The target is a peptidase C-terminal archaeal/bacterial domain-containing protein from Oceanidesulfovibrio, or possibly one domain of it.

Target sequence: MMARPHCKASTWLLVAALLVAAQPSFAQQIDDARRRELVRHSTAAMADYAEDGYAIRELQMGALKTGESYYFTTQLSAGIDYVFYAAGDADLKGVEIRIFDENWQLVTADNRQLRQAEAMFQVFWSGSYHVQVTIADAGSEGAGWFLLTGYR

Starting minibinder: MKVKKEFDLGNMAESYRKLNELLEESEDNLEPVIPFLIGILKGLKVDKEIIRKKGANGKFYEIKIEKDKEKNILIIEVEEIEEE

The two are predicted to dock like this:
């Protein structure tokens, strides 16, 4: 009702399901070669996190250009340790993760702009959290990226 | 191509590694099938099923899936076929 933030992120909550299909104005559709590389890379990462005791909850994929961001909203539970891991294809040179609580207050981030990003934290309050993946540096045609969510 | 893999549902790390091995053995041509297999490994209720899917190379694959609840394993057979 009232007191809800009126930022661009609210509009993005309804788009999360569409990001797997064809992307209109925010992210490129993944071509076949890029998708193959992302599936292989993400499957290897899933094995690594499962070895560390994480259950794999979500895997998201897309393509973005330098400076572009992808947002999605997810429900997290208090007392649970979560990991958010982003990486990509060979064109991804730098990536960031930022995680916000329901009120869009920053909870944690990985802003090192490496070829991969990892944000881990134990959730303090159950609720909706907003996850932002930003492509900080990519090839001239952009880069493919994935975001893996795990918990333990 | 014809391959059979057994996945220990009590060891998800090994199971994801075997899934990655299947992808590599197909030279990544089974990529379109991987999200479906991940869902099965994560617990979708499947006792026994046969599906046919088009691979990234345009060829068709028959995928036989069977869950052995007593051994807690998932058995997947993938075979390249000439047509649907």
């Amino acid at each position: 009702m009232m007191a809800r933030p009126h930022c661009k992120a609210s509009t993005w909550l309804l788009v999360a399901a569409l990001l797997v299909a064809a992307q209109p104005s925010f992210a490129q559709q993944i071509d076949d070669a890029r998708r193959r590389e992302l599936v292989r890379h993400s499957t290897a990462a899933m094995a690594d996190y499962a070895e560390d005791g994480y259950a794999i909850r979500e895997l998201q994929m897309g393509a973005l250009k330098t400076g572009e961001s992808y947002y999605f909203t997810t429900q997290l539970s208090a007392g649970i340790d979560y990991v958010f891991y982003a990486a990509g294809d060979a064109d991804l040179k730098g990536v960031e993760i930022r995680i916000f609580d329901e009120n869009w207050q920053l909870v944690t981030a990985d802003n090192r702009q490496l070829r991969q990003a990892e944000a881990m934290f134990q959730v303090f309050w159950s609720g909706s959290y907003h996850v932002q993946v930003t492509i900080a540096d990519a090839g001239s045609e952009g880069a493919g990226w994935f975001l893996l969510t795990g918990y333990r | 191509m014809k391959v059979k893999k057994e996945f220990d549902l009590g060891n998800m790390a090994e199971s994801y590694r075997k899934l990655n091995e299947l992808l590599e053995e197909s030279e990544d041509n089974l990529e379109p099938v991987i999200p479906f297999l991940i869902g099965i490994l994560k617990g979708l209720k499947v006792d026994k099923e046969i599906i046919r899917k088009k691979g990234a190379n345009g060829k068709f694959y028959e995928i036989k899936i069977e869950k052995d609840k007593e051994k807690n394993i998932l058995i997947i057979e993938v075979e390249e076929i000439e047509e649907e």

Every structure and binding effect described here is a computed prediction, and none has been measured.

The first step pairs R17E with N20M in the binder's first helix. Arg17 rests against the target's Ala47 and forms a salt bridge with its Glu51, while Asn20 lies against target Thr43. The model says the pair weakens the interface, so the starting design remains the current lead. The variant has no reliable placement on the target. An acid facing Glu51 would turn attraction into repulsion, though the methionine may share the blame.

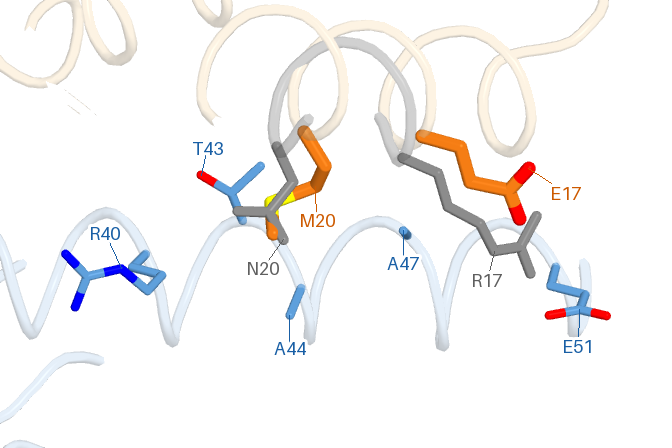
R17E and N20M near target Arg40, Thr43, Ala47 and Glu51, with old side chains in gray, new ones in orange and target residues in blue. In every panel, a dashed line is a polar contact in that particular model; the text counts only contacts that most of the models share.

Next come A13E and E31S. Ala13, in the first helix, sits against target Ala50 and Glu51. Glu31, in the second, touches target Arg35, Arg36 and Val39 and pairs its charge with Arg35. Compared with the current lead, these substitutions produce looser predicted binding and are dropped. Again the model cannot place the binder with confidence. Crowding an acid against Glu51 and giving up a salt bridge are both plausible costs.

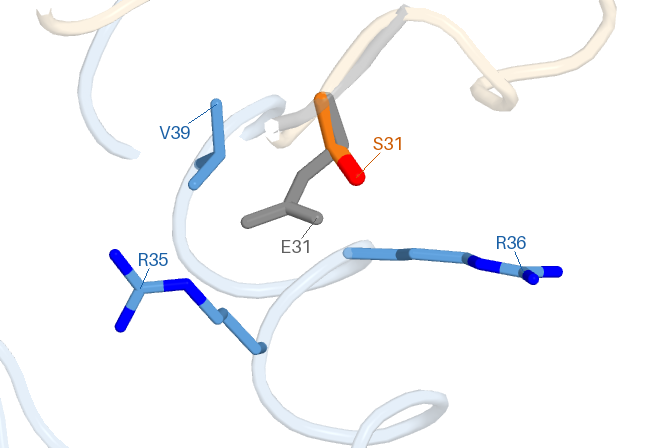
E31S, overlaid on the earlier design's pose, with target Arg35, Arg36 and Val39.

P35Y replaces a second-helix proline that has no consistent contact with the target. This variant is a keeper, predicted to bind better, and becomes the current lead. The tyrosine makes no lasting contact either, but the binder settles differently. Its Leu30 now meets target Arg35 and Arg36, and its Asp28 gains a backbone hydrogen bond to Arg36, while Glu31 lets go of Arg35 and Leu23 of Val39. Proline disrupts a helix's hydrogen bonding, so removing it may help this helix present its binding face.

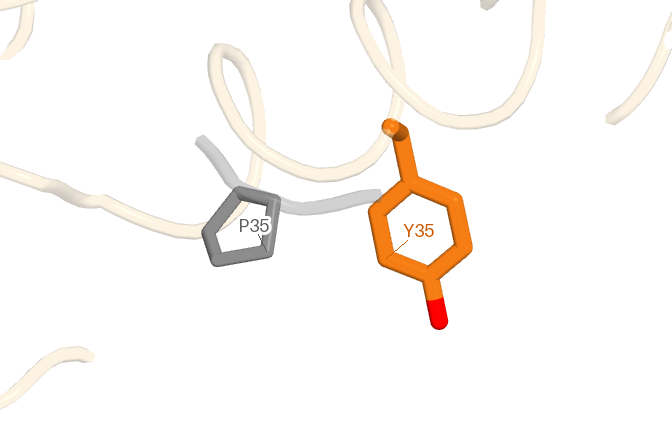
P35Y, with the old binder overlaid on the new pose and no target residue close enough to draw.

The next step combines N20H and I73K. Asn20 now only grazes target Arg40 and Thr43, and Ile73, on the binder's fourth strand, makes no regular contact. The model says the pair greatly strengthens the interface, and both are carried forward. His20 lies against target Arg40, while Lys73 stays out of the interface. As the binder repositions, its Leu23 regains target Val39, and Leu23 and Ser26 make backbone hydrogen bonds to target Arg36. In exchange, Asp28 leaves Arg36 and Leu30 leaves Val39. The histidine's broader side chain is a tempting explanation, but neither substitution is tested alone.

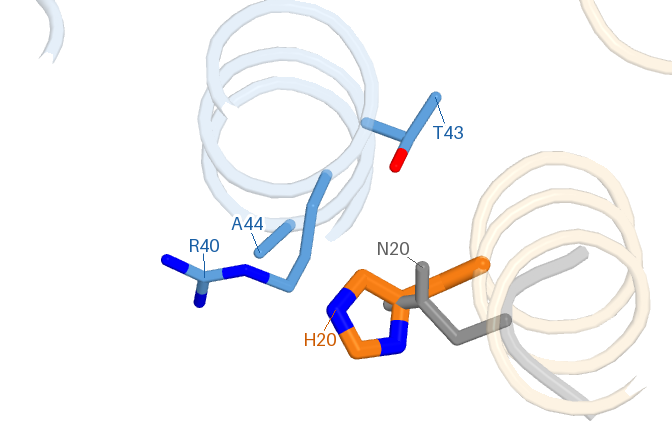
N20H beside target Arg40, Thr43 and Ala44.

K53E reverses a charge on the binder's second strand, where Lys53 has no persistent target contact. Predicted binding is about equivalent to the current lead's, so the lysine stays. Glu53 also engages nothing, which probably explains the indifference. A change in pose brings binder Ile34 against target Arg35 and takes binder Leu41 off target Met46.

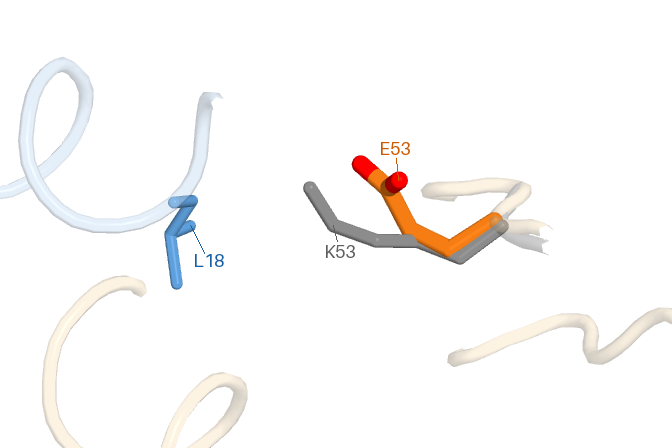
K53E near target Leu18, with the old binder overlaid on the new pose.

P32V and V46I alter a second-helix proline and a loop valine, neither in regular touch with the target. The variant is predicted to bind better and takes over as the current lead. The new side chains stay out of contact too, but the binder adjusts: Leu30 picks up target Asp32 and Val39, Leu41 reaches target Ile56, and Leu37 loses target Leu59. Removing another helical proline may improve the binder's shape, although the loop substitution could also contribute.

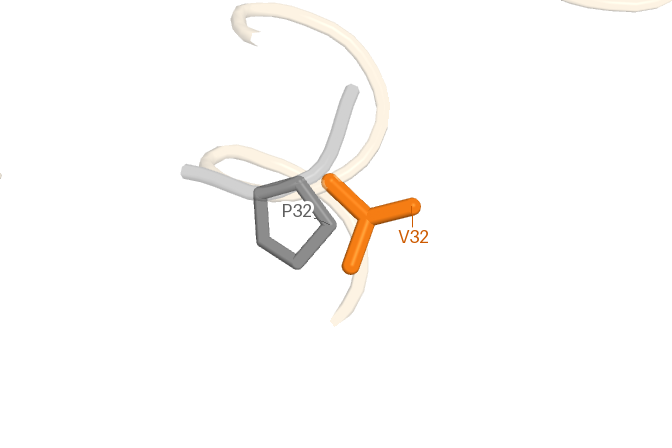
P32V, with no target residue near enough to be drawn.

E27A trims a second-helix glutamate that only brushes target Arg36. The model says the interface is left essentially intact, and the lead is unchanged. Alanine keeps the same faint contact, suggesting that the acid contributes little despite the arginine nearby.

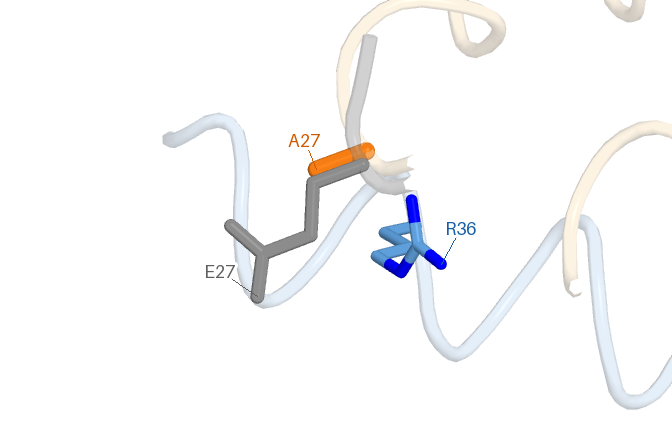
E27A next to target Arg36.

Y16D changes a first-helix tyrosine that nestles among target Met46, Ala47, Ala50 and Ile56. Against the current lead, it produces much looser predicted binding and is discarded. No dependable bound arrangement emerges. Aspartate is probably too short to cover this nonpolar patch, and burying its charge there would be costly.

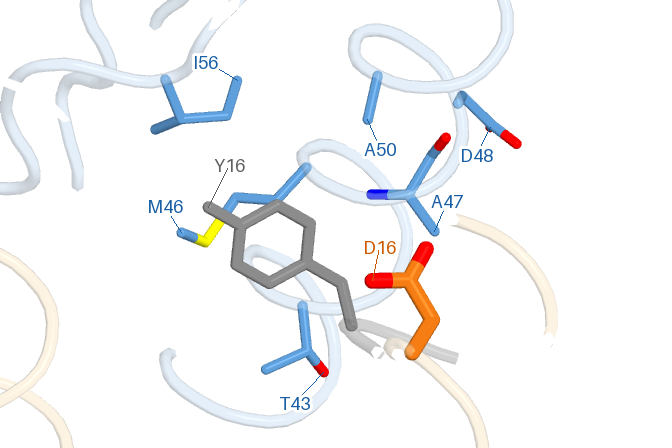
Y16D, overlaid on the earlier design's pose, among target Met46, Ala47, Ala50 and Ile56.

H20L revisits the binder's position 20. In the current lead, the histidine leans on target Arg40 and hydrogen-bonds to both that residue's backbone and target Thr43. The prediction is no gain, no loss, so histidine stays. Leucine fits against target Arg40, Thr43 and Ala44, while a shift separates binder Glu24 from Arg40 and binder Leu37 from Thr43. Nonpolar contact seems able to stand in for the hydrogen bonds here.

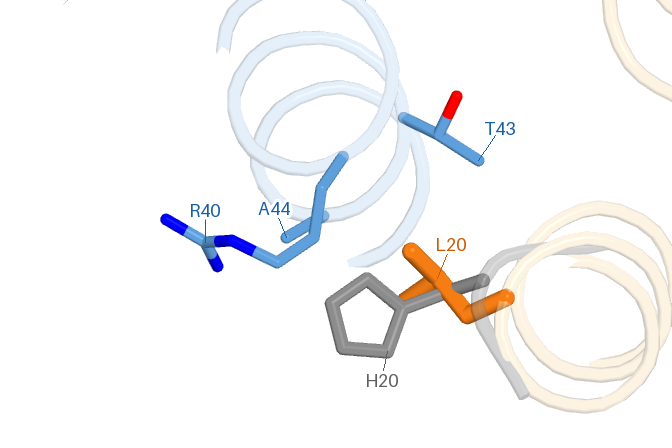
H20L with target Arg40, Thr43 and Ala44.

Y16T and E24G both fall in the first helix, where Tyr16 covers the target's nonpolar patch and Glu24 lies along target Arg40. The model says they severely weaken the interface, and neither is kept. Thr16 touches target Thr43 and Met46 and hydrogen-bonds to the backbone of Ala47, but misses Ala50 and Ile56. Gly24 makes no contact. Binder Leu30 and Leu41 lose target Val39 and Ile56, though Leu37 gains Leu59. Threonine likely underfills the patch, and glycine may also loosen the helix.

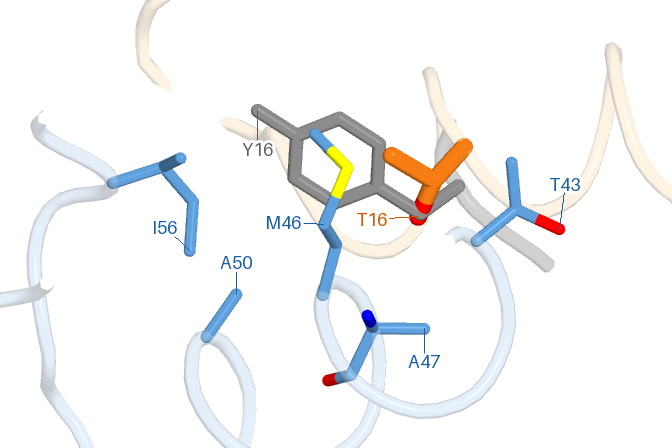
Y16T facing target Thr43, Met46, Ala47, Ala50 and Ile56.

A13L and L37Y enlarge a side chain on each helix. Ala13 adjoins target Ala50 and Glu51, and Leu37 sits against target Phe26, Thr43 and Met46. The pair gives far looser predicted binding than the current lead and is set aside. Leu13 trades Ala50 for Ala47. Tyr37 leaves Phe26, reaches target Leu59 and Met61, and hydrogen-bonds to target Ser42. Meanwhile binder Leu30 and Ile34 lose target Val39, and Leu41 loses Ile56. Extra bulk at either site may pry the neighboring contacts apart.

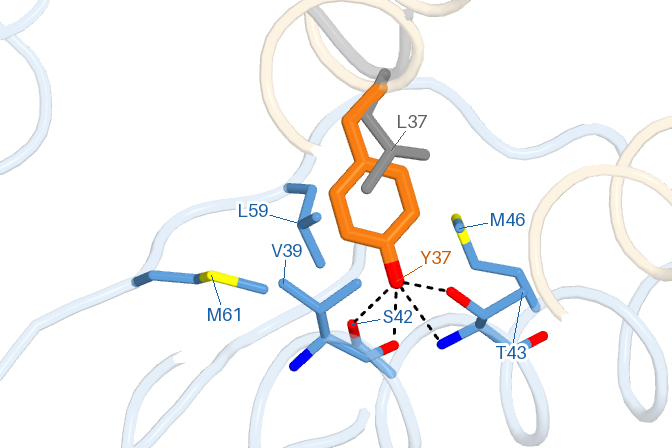
L37Y near target Ser42, Thr43, Met46, Leu59 and Met61, with the old binder overlaid on the new pose.

L41V shortens the second-helix leucine that touches target Ile56. This variant is predicted to bind worse, so it is dropped. Valine only skims target Met46 and Arg57, and a new salt bridge between binder Glu24 and target Arg40 does not make up the difference. The position appears to need leucine's reach.

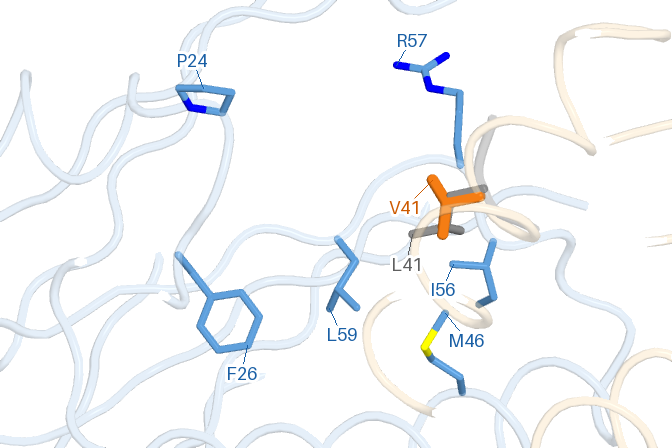
L41V with target Met46, Ile56 and Arg57 among the surrounding residues.

Y16F and E24K return to the binder's tyrosine on the nonpolar patch and its glutamate beside target Arg40. The model says the interface holds about as well as before, and the lead stands. Phe16 keeps target Met46, Ala47, Ala50 and Ile56, Lys24 makes no lasting contact, and binder Leu37 gains target Leu59 as the pose adjusts. The ring, then, seems to matter more than its hydroxyl. Glu24's contact looks dispensable, which points toward the missing ring as a main problem in the Y16T pair.

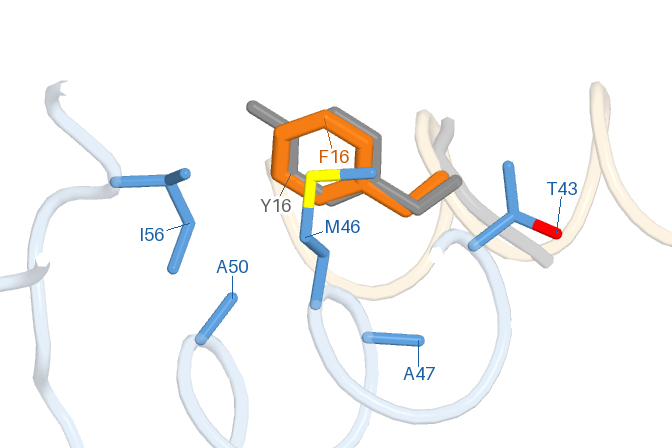
Y16F against target Met46, Ala47, Ala50 and Ile56, with the old binder overlaid on the new pose.

L23D and E31L move an acid from one helix to the other. Leu23 rests on target Arg36, Val39 and Arg40, with a backbone hydrogen bond to Arg36. Glu31 has by now regained its salt bridge to target Arg35, but also sits near the like charge of target Asp32. Predicted binding is much looser than the current lead's, and the pair is rejected. Neither new residue holds on to the target. Binder Leu30 loses Asp32, while Ala13 and Ile34 gain target Ala47 and Arg35. Position 23 probably needs to cover the valine and the arginines' hydrocarbon stems more than it needs to match their charge, though the lost bridge may count too.

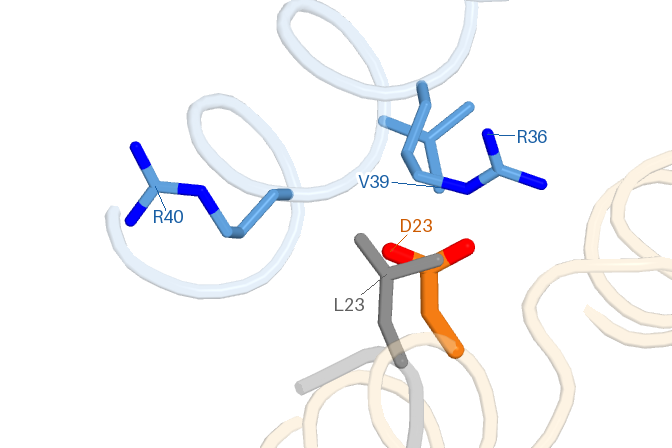
L23D beside target Arg36, Val39 and Arg40.

V33A and L41N both lie in the second helix, where Val33 lightly touches target Val39 and Leu41 meets target Ile56. The variant is predicted to bind far worse and goes no further. Both replacements fall out of contact, and binder Leu30 and Leu37 lose target Val39 and Thr43. A short, polar asparagine is a poor partner for isoleucine, consistent with the L41V result, but V33A may add to the damage.

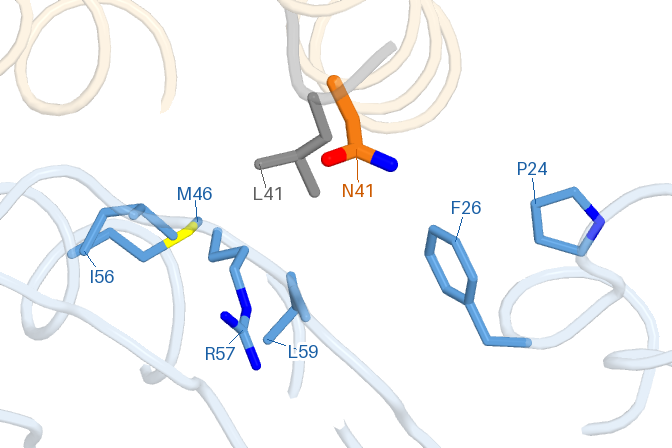
L41N near target Met46, Ile56 and Arg57.

L30F and E31D change second-helix neighbors. Leu30 is tucked among target Asp32, Arg35, Arg36 and Val39, and Glu31 pairs with Arg35. The model says these substitutions weaken the interface, so the lead is retained. Phe30 keeps only Arg36 and Val39, and Asp31 pairs with Arg36 instead. Farther off, binder Arg17 swaps target Glu51 for Asp48 and touches Ala47, binder Glu27 bridges to target Arg40, and His20 loses both hydrogen bonds. The new charge pairs apparently cannot offset a disturbed fit.

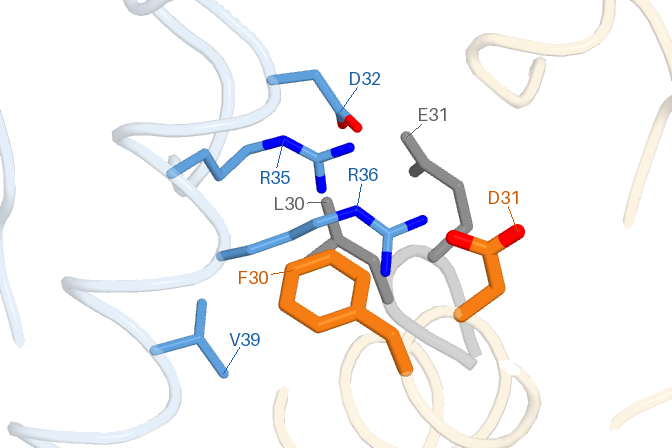
L30F and E31D with target Asp32, Arg35, Arg36 and Val39.

A56P alters a binder loop whose alanine makes a backbone hydrogen bond to target Gln28. It produces roughly equivalent predicted binding to the current lead and is not adopted. Proline loses the contact, which suggests that this bond is of little importance.

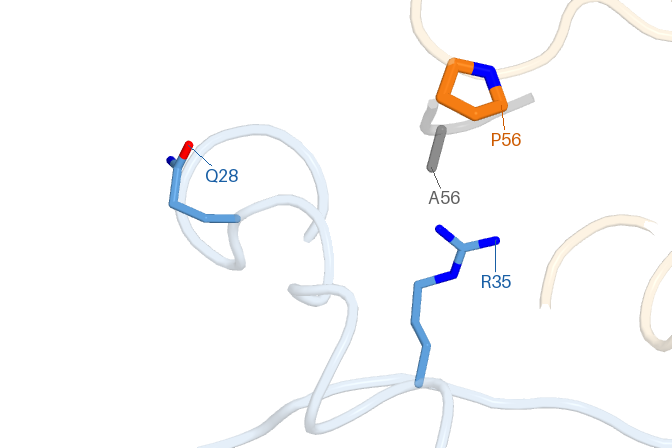
A56P near target Gln28 and Arg35.

E27S puts a small polar residue in place of the binder glutamate that grazes target Arg36. The model sees no real gain or loss, and Glu27 stays. Serine makes the same glancing contact, so, as with alanine, the position looks tolerant.

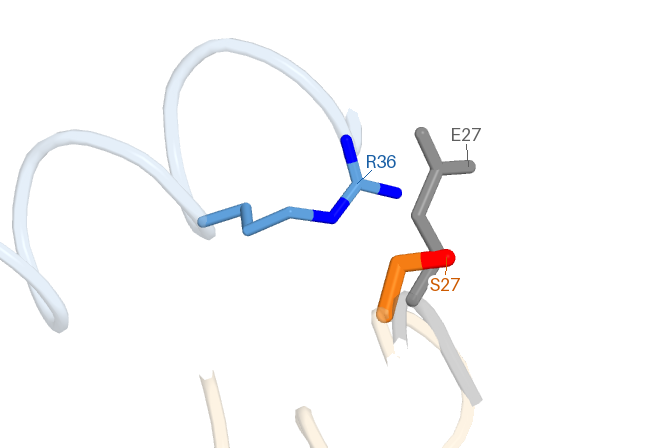
E27S beside target Arg36, with the old binder overlaid on the new pose.

E31Y and K45R replace two second-helix residues that form salt bridges, Glu31 with target Arg35 and Lys45 with target Glu58. The model says the interface is about as strong as before, and the lead does not change. Tyr31 lies against target Asp32 and hydrogen-bonds to it and to Arg35, while Arg45 hydrogen-bonds to the backbone of target Arg57. With the binder repositioned, its Glu24 bridges to target Arg40 and its Ile34 touches Arg35. These contacts plausibly compensate for the two lost bridges.

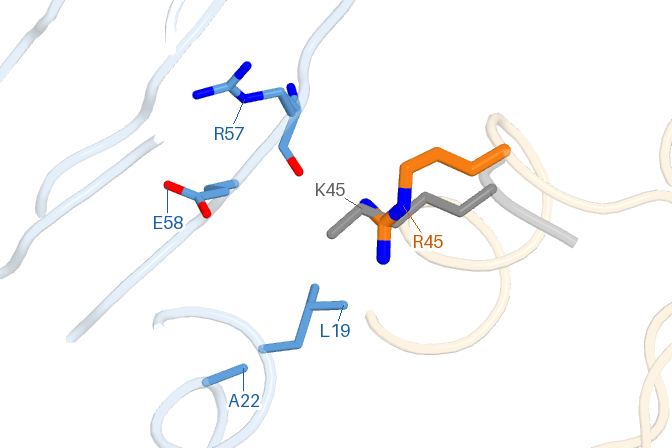
K45R near target Arg57 and Glu58.

The best design overall carries N20H, P32V, P35Y, V46I and I73K. It is predicted to bind far better than the starting design, with a confidently modelled interface.

Final sequence: MKVKKEFDLGNMAESYRKLHELLEESEDNLEVVIYFLIGILKGLKIDKEIIRKKGANGKFYEIKIEKDKEKNKLIIEVEEIEEE

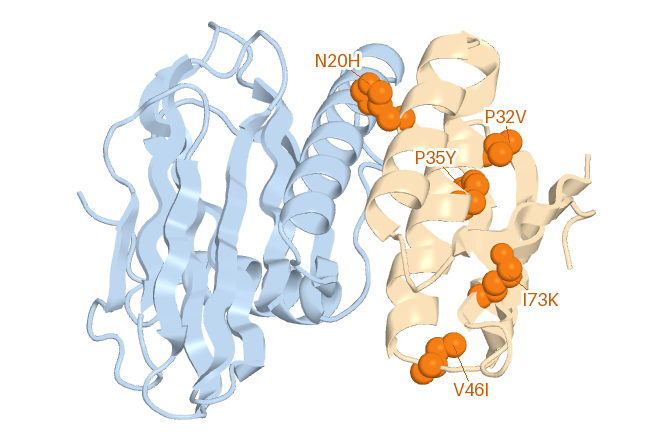
The final complex, with the target in pale blue, the binder in pale orange and the side chains that differ from the start as orange spheres.

For this target, the predictions favor two helices with well-fitted nonpolar side chains. The clearest preferences are an aromatic ring at binder position 16, covering target Met46, Ala47, Ala50 and Ile56, and a leucine at 41 to reach Ile56. Binder Leu23 and Leu30 cover the target's Val39 and neighboring arginines, while Ile34, Leu37 and Ile38 gather around target Phe26. At binder position 20, histidine or leucine suits target Arg40 and Thr43.

Around that core, the favored design pairs binder Arg17, Glu31 and Lys45 with target Glu51, Arg35 and Glu58, though other polar contacts seem able to replace the last two bridges. Binder positions 27, 53 and 56 tolerate the changes tried, and both steps that remove a second-helix proline improve predicted binding.

The predictions argue against an acid at binder position 16 and a shorter side chain at 41. Less certainly, because the evidence comes from paired substitutions, they also disfavor a small polar residue at 16, acids at 13, 17 and 23, and extra bulk at 13, 30 and 37. A new hydrogen bond or salt bridge is not expected to rescue a design that gives up its close nonpolar fit.